Designing an antibody Fv against the 4-fold beta flower protein

The target is the 4-fold beta flower protein from Sediminibacterium, possibly just one domain of it: MHALYNHSGELIAYQYQNALVHPENMQVLGLVLGNCVFDQRARVLGKLFQQKVYNLSGEVLASKADESMPIPDDLDTAGIIQEAWKILVLIKDHSCAWVTAKTSWAPYSLAELIYAF

The starting Fv, with its heavy chain (HC) and light chain (LC) each numbered sequentially: VH: EVQLVESGGGLVQPGRSLTLSCGASGFTFSRSGMHWVRQAPGKGLEWVSGISGILGSTGYADSVKGRFIISRDNAKNSLYLHMRSLTAEDTALYYCAKGQLSSSTTSLYIDYWGQGTLVTVSS VL: QSVLTQPPSVSAAPGQKVAISCSGSTSNKGLLGVSWYQQFPGTAPKLLLYDNSKRPSGIPDRFSGSKSGTSATLGITGLQTGDEAVYFCSTWDLNLFIFLFGGGTKLTVL

Co-folded model of the target and the binder:
């Protein structure tokens, strides 16, 4: 699985297959389907390509690590897939608008979209 | 200096409606999650509703879902709670509360509270 | 239903120490970040600790916090009569998108 970082290099989440998971308890936070990033409520947060997550304006929200991390032996991978499936059935339209990728970071991060309530 | 000032509380009859307001200053309101938390007389704290800053996503406690509507006006730095179909169980001191994400970006807490506005639902 | 459970009261003499527990109902995920609030009679709650153990500016280091699995603890050393208050734990539930509060613990300093 791969880590996602904010602009300051702080860990936001891991990506396991199509799922975004919380780094502490491996709770499913969202999905990556095609190039589109969805939250738990199937709301489009942005696009993932070339190891970066972009908002719909093309600003960077997160960077994805190139190196994969080992899967812990005690990780409930079947549970992650089941929880990801609950989000997948809510997605009515998995297309998202094209964005022109920028090099600039958004004034907020993917973490703020997922966690800052 | 962060300030949260609630208003709009009062005595209302059951089944009636009331709108609470919270004026905010001293922080970037449009990027902060905002919450209503209530406390019935002699009781503990109960989260009522929240609204995110960036996306404007809303959440509600089961006890108020379908009756209460949270909203914000970022141009006025104001948070609102539109309360409908009030019952005696809604009698409480209502706090405006500012959400904050920790530096690790994995936990949410309330860093500032207002002084509250009292809502009394009685015949 | 997710619940945070606290003892309803604790007491100790001035200069002593206490621990106030906070335990959650299991969600398979445990407690993430726990915050603690202090409330004096007739006043609004005040942030005491966040992110399990971090103190905001102005909170003395005799207030401490820890978390282990589904349980969190607020520790208070060097108790003062001015510490008499109700203490609430809280966490954000990512599954339900709600703040959970414990029932509160009334601290009496005798």

Every structure and outcome here is a model's prediction, untested by experiment.

1. What is the predicted verdict on HC Thr105→Gly/Leu108→Tyr? Beneficial. In CDR-H3, Leu108 rests against the target's last residue, Phe117. Tyrosine keeps that contact, reaches target Ala116 and hydrogen-bonds to the Phe117 backbone, while LC Trp92 gains a bond to the backbone of target Tyr115. HC Gly105 only grazes the target, where threonine had no lasting contact. A ring with a polar tip plausibly suits this chain end, though the replacements share the credit. Both are carried forward.

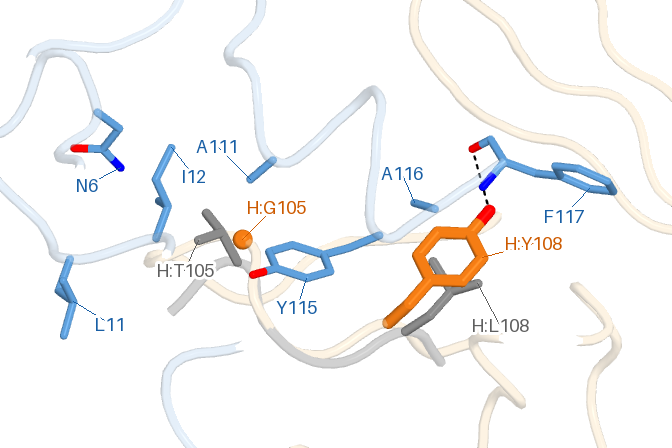
HC Thr105→Gly/Leu108→Tyr near target Ala111, Tyr115, Ala116 and Phe117, with old side chains gray, new ones orange and target residues blue. Each close-up shows one of several predicted models, with close polar atoms joined by dashes; the text follows the consensus of the predictions, so the two can differ.

2. Does HC His35→Leu/Tyr108→Trp with LC Trp92→Gly weaken or strengthen predicted binding? It weakens it greatly. All three original side chains lie against target Phe117. HC Leu35 hardly reaches it, and HC Trp108 touches it without tyrosine's hydrogen bond. LC Gly92, having no side chain, gives up both Phe117 and the bond to target Tyr115. Dismantling this aromatic cradle is the likely cost.

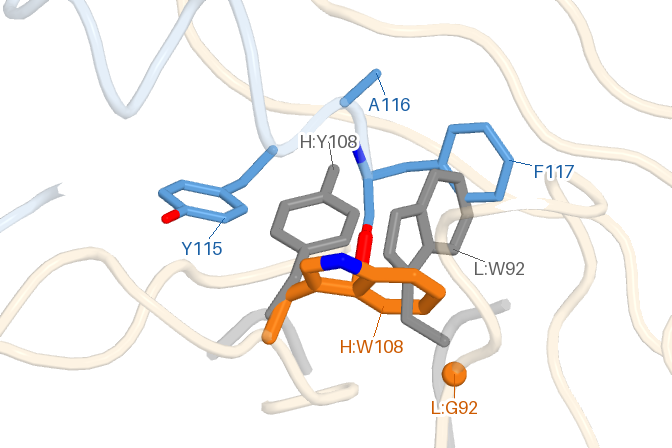
HC Tyr108→Trp and LC Trp92→Gly beside target Tyr115, Ala116 and Phe117.

3. Is modelled binding worse or better with HC Ile51→Val and LC Leu96→Ala? Neither; it is about the same. HC position 51 in CDR-H2 only brushes target Phe117 with either residue, and LC position 96 in CDR-L3 makes no lasting contact, so trimming them removes little. The best design so far remains mutant 1.

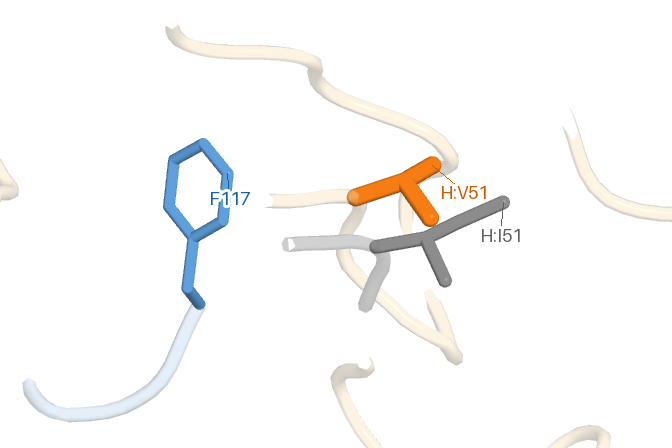
HC Ile51→Val near target Phe117.

4. How is LC Ser27→Thr/Asn28→Gln predicted to fare? It is roughly neutral. In CDR-L1, Asn28 hydrogen-bonds to target Gln27, whereas the longer glutamine merely skims that residue and target Asn25. LC position 27 loses a faint contact. A new backbone bond between HC Gly33 and target Phe117 may compensate, or the lost bond may matter little. Neither replacement is kept.

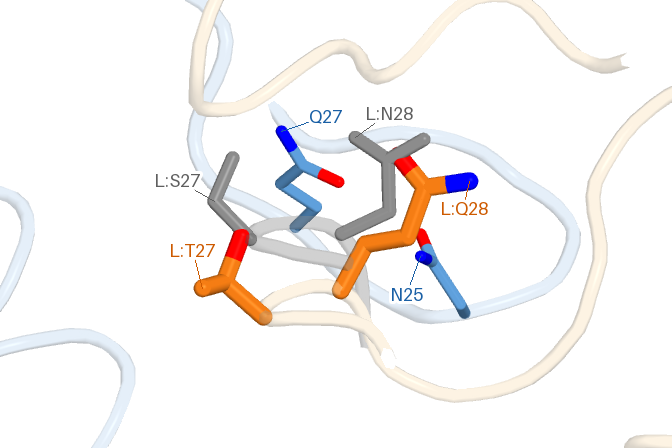
LC Ser27→Thr/Asn28→Gln beside target Asn25 and Gln27.

5. Should we expect HC Ser52→Gln/Tyr108→Phe with LC Trp92→Phe to weaken or strengthen binding? To weaken it, by a lot. All three new residues still press against target Phe117. But phenylalanine has neither tyrosine's hydroxyl nor tryptophan's ring NH, and the hydrogen bonds to the backbones of target Phe117 and Tyr115 disappear. Aromatic contact alone seems insufficient, although the bulkier HC Gln52 may also contribute.

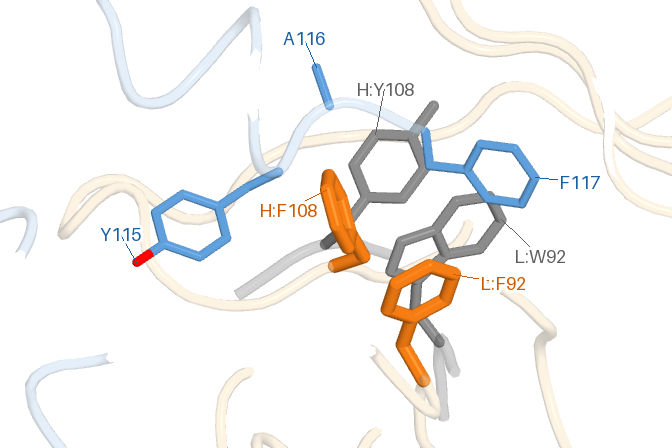
HC Tyr108→Phe and LC Trp92→Phe beside target Tyr115, Ala116 and Phe117.

6. Is predicted binding worse or better with HC Tyr108→Leu and LC Leu94→Ile/Phe97→Lys? Worse. Restored to leucine, HC position 108 now has no steady hold on the target. In CDR-L3, Ile94 shifts from target Tyr115 to His22 and Leu29. LC Lys97 bonds to the backbone of target Ile114 and stays against Phe117, but leaves Gln40 and Arg41. Losing the tyrosine is a plausible cause, as is bringing a positive charge into a largely nonpolar patch.

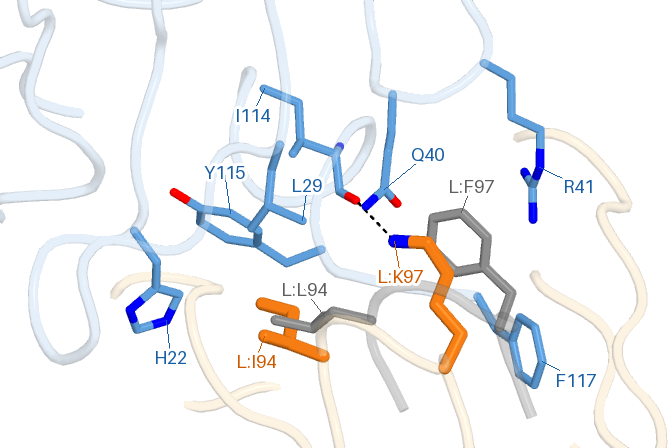
LC Leu94→Ile/Phe97→Lys among target His22, Leu29, Gln40, Arg41, Ile114, Tyr115 and Phe117.

7. What is the computed verdict on HC Gly50→Phe/Ser103→His with LC Lys29→Leu? Strongly detrimental. The mutant cannot be placed reliably on the target, so only the old contacts offer clues. HC Gly50 lies just beside target Phe117, where a ring might not fit, and HC Ser103 hydrogen-bonds to target Glu10. LC Lys29 bonds through its backbone to target Asn25 and Gln27 and forms a salt bridge with Glu83, which leucine cannot do. Any of the three could be responsible.

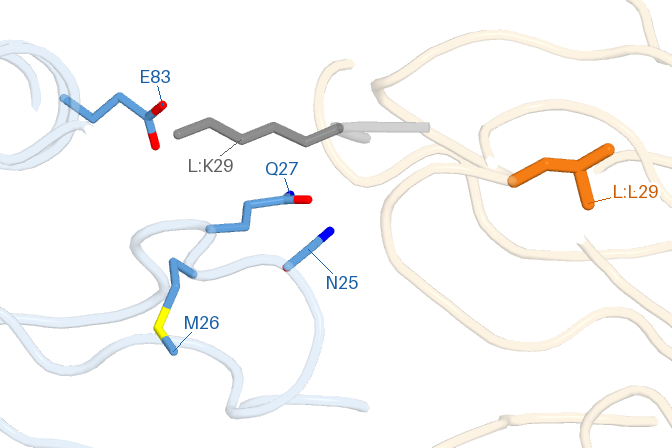
LC Lys29→Leu, laid onto the earlier design's pose, near target Asn25, Met26, Gln27 and Glu83.

8. Does HC Ser104→Asn with LC Leu94→Trp weaken or strengthen modelled binding? It weakens it. HC Asn104 actually improves on serine's slight contacts, leaning on target Glu10 and bonding to the Leu11 backbone. LC Trp94 meets target Tyr115 as leucine does, but nearby LC Trp92 loses its bond to that residue, and LC Asp51 comes close to the like-charged target Glu24. The large ring may be disturbing its neighbors.

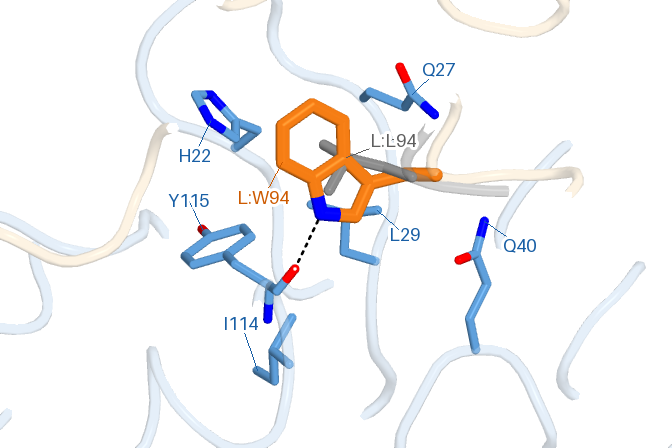
LC Leu94→Trp among target His22, Gln27, Leu29, Gln40, Ile114 and Tyr115.

9. Is binding expected to be worse or better with HC Tyr108→Ile and LC Lys29→Trp? Much worse. HC Ile108 contacts target Tyr115 and Phe117 but makes no hydrogen bond. LC Trp29 only grazes target Asn25 and Gln27, forfeiting lysine's backbone bonds and salt bridge, and LC Leu32 and Lys67 let go of target Glu24. New HC backbone bonds elsewhere apparently cannot offset losses on both chains.

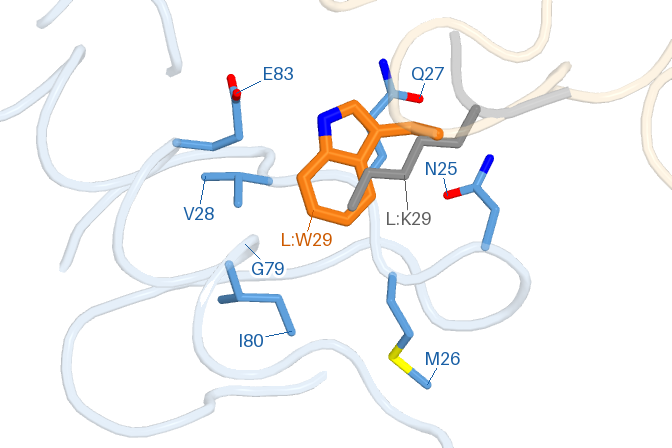
LC Lys29→Trp near target Asn25, Gln27, Ile80 and Glu83.

10. What verdict do the predictions give HC Ser52→Ala with LC Ser27→Pro? Neutral, or nearly so. HC Ala52 sits against target Phe117 just as serine does, suggesting that the hydroxyl is dispensable. LC Pro27 loses only a glancing contact with target Gln27. The best design so far is still mutant 1.

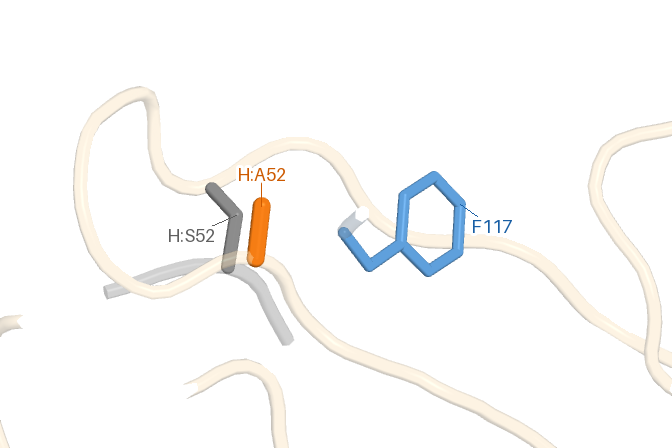
HC Ser52→Ala beside target Phe117.

11. Does HC Gly105→Asp with LC Leu94→Ile weaken or strengthen computed binding? It weakens it. HC Asp105 makes more contact than glycine, bonding to target Asn6 and touching Ala111, but brings its negative charge close to target Glu10. LC Ile94 keeps target Tyr115 and adds Gln27 and Leu29, while HC Tyr108 loses its bond to target Phe117. Repulsion and that lost bond probably outweigh the gains.

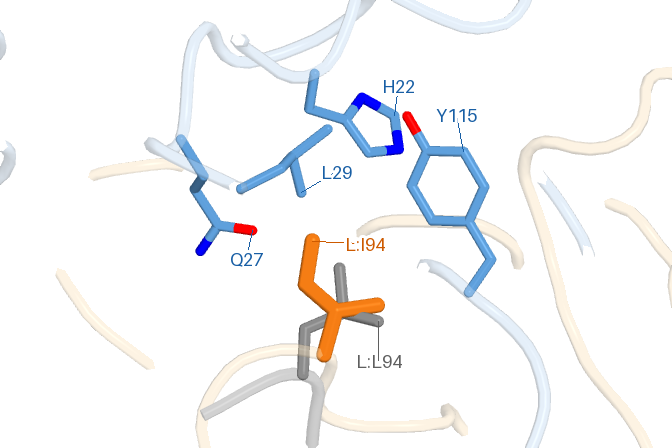
LC Leu94→Ile among target His22, Gln27, Leu29 and Tyr115.

12. Is predicted binding worse or better with HC Arg31→Tyr/Thr58→Asn? Better. In CDR-H1, Arg31 forms a salt bridge with target Glu112, bonds to the Pro107 backbone and touches target Tyr108. Tyrosine simply lies against Pro107. HC Asn58, like threonine, is barely in contact, and LC Trp92 gains target Ala116. Aromatic rings pair well with proline, and exposed salt bridges often add little, but the contacts do not clearly explain the gain. Both replacements join the best design so far.

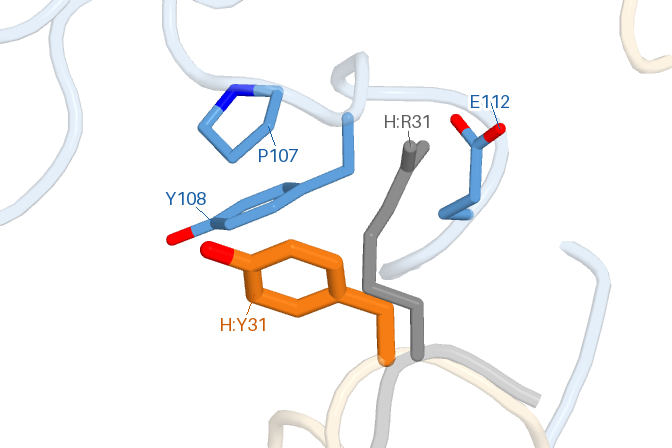
HC Arg31→Tyr beside target Pro107, Tyr108 and Glu112.

13. And the predicted verdict on LC Gly33→Pro/Asn95→Arg? Essentially neutral. LC position 33 has no steady contact either way. LC Arg95 trades asparagine's hydrogen bond with target Gln27 for a salt bridge with Glu83. Meanwhile, CDR-H3 gains contact with target Tyr115 and Phe117 but loses its bonds to Asn6 and Glu10. The exchanges appear to cancel, and mutant 12 stays in place.

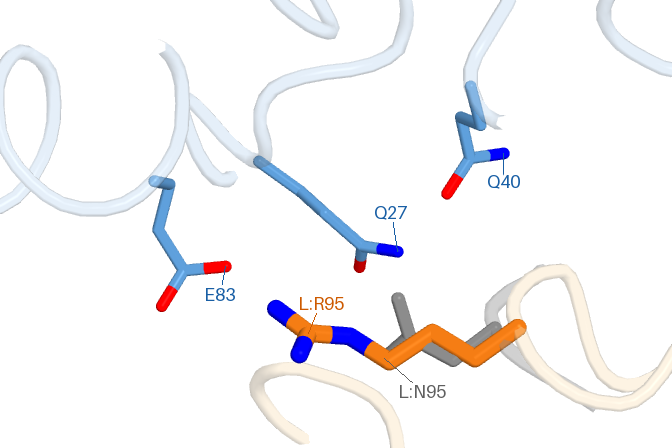
LC Asn95→Arg near target Gln27, Gln40 and Glu83.

14. Does HC Tyr109→Glu with LC Asn95→Arg/Phe97→Met weaken or strengthen predicted binding? It strengthens it. LC Met97 keeps phenylalanine's contact with target Phe117 and swaps Gln40 for Ala116, perhaps because a flexible nonpolar chain fits this spot better. LC Arg95 drops the bond to target Gln27 and only brushes the surface, while HC position 109 makes no lasting contact before or after. HC Leu55 and Asn58 gain backbone bonds to target Arg43 and Arg41, though HC Thr106 loses its bond to target His22. No replacement can be credited alone, and all three are kept.

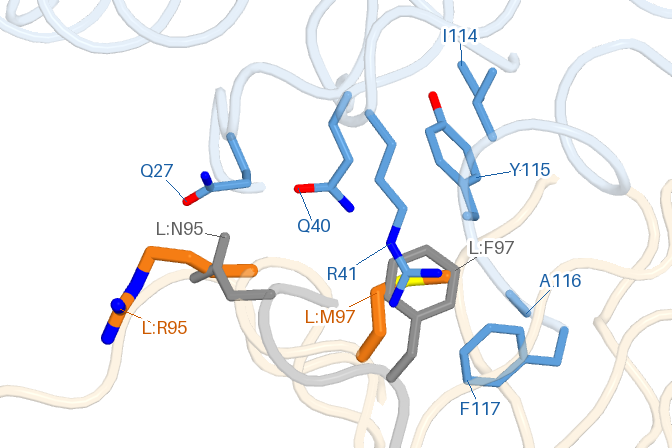
LC Asn95→Arg/Phe97→Met near target Gln27, Gln40, Ala116 and Phe117.

The best design overall combines HC Arg31→Tyr/Thr58→Asn/Thr105→Gly/Leu108→Tyr/Tyr109→Glu with LC Asn95→Arg/Phe97→Met. It is predicted to bind far better than the start, with a confidently modelled interface.

Its sequence is: VH: EVQLVESGGGLVQPGRSLTLSCGASGFTFSYSGMHWVRQAPGKGLEWVSGISGILGSNGYADSVKGRFIISRDNAKNSLYLHMRSLTAEDTALYYCAKGQLSSSGTSYEIDYWGQGTLVTVSS VL: QSVLTQPPSVSAAPGQKVAISCSGSTSNKGLLGVSWYQQFPGTAPKLLLYDNSKRPSGIPDRFSGSKSGTSATLGITGLQTGDEAVYFCSTWDLRLMIFLFGGGTKLTVL

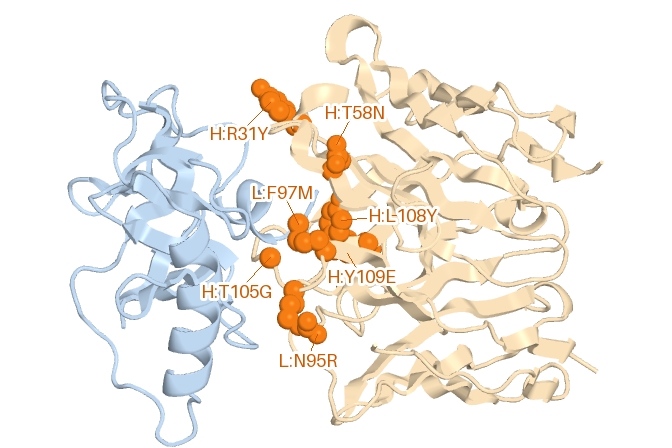
The whole final complex, with the target pale blue, the binder pale orange and side chains that differ from the start as orange spheres.

So what does this target want from a binder? The predictions favor enclosing target Tyr115, Ala116 and Phe117 with side chains that both fit closely and hydrogen-bond to the backbone. HC Tyr108 and LC Trp92 do both jobs, supported by HC His35, a small residue at HC 52, and nonpolar LC Leu94 and Met97. Around that core, HC Ile54, Leu55 and Leu101 cover the target's helix from Ala111 to Tyr115, HC Tyr31 meets target Pro107, the CDR-H2 backbone bonds to target Arg41 and Arg43, and HC Ser103 bonds to target Asn6 and Glu10.

The predictions disfavor mutants that remove the hydrogen bonds of HC Tyr108 or LC Trp92, put an acid near target Glu10, add bulk at HC 50, or replace LC Leu94 or Lys29. Because these changes always come with others, each warning is an inference. Modest changes at the fringe, such as HC 51 and LC 27 or 96, are predicted to matter little.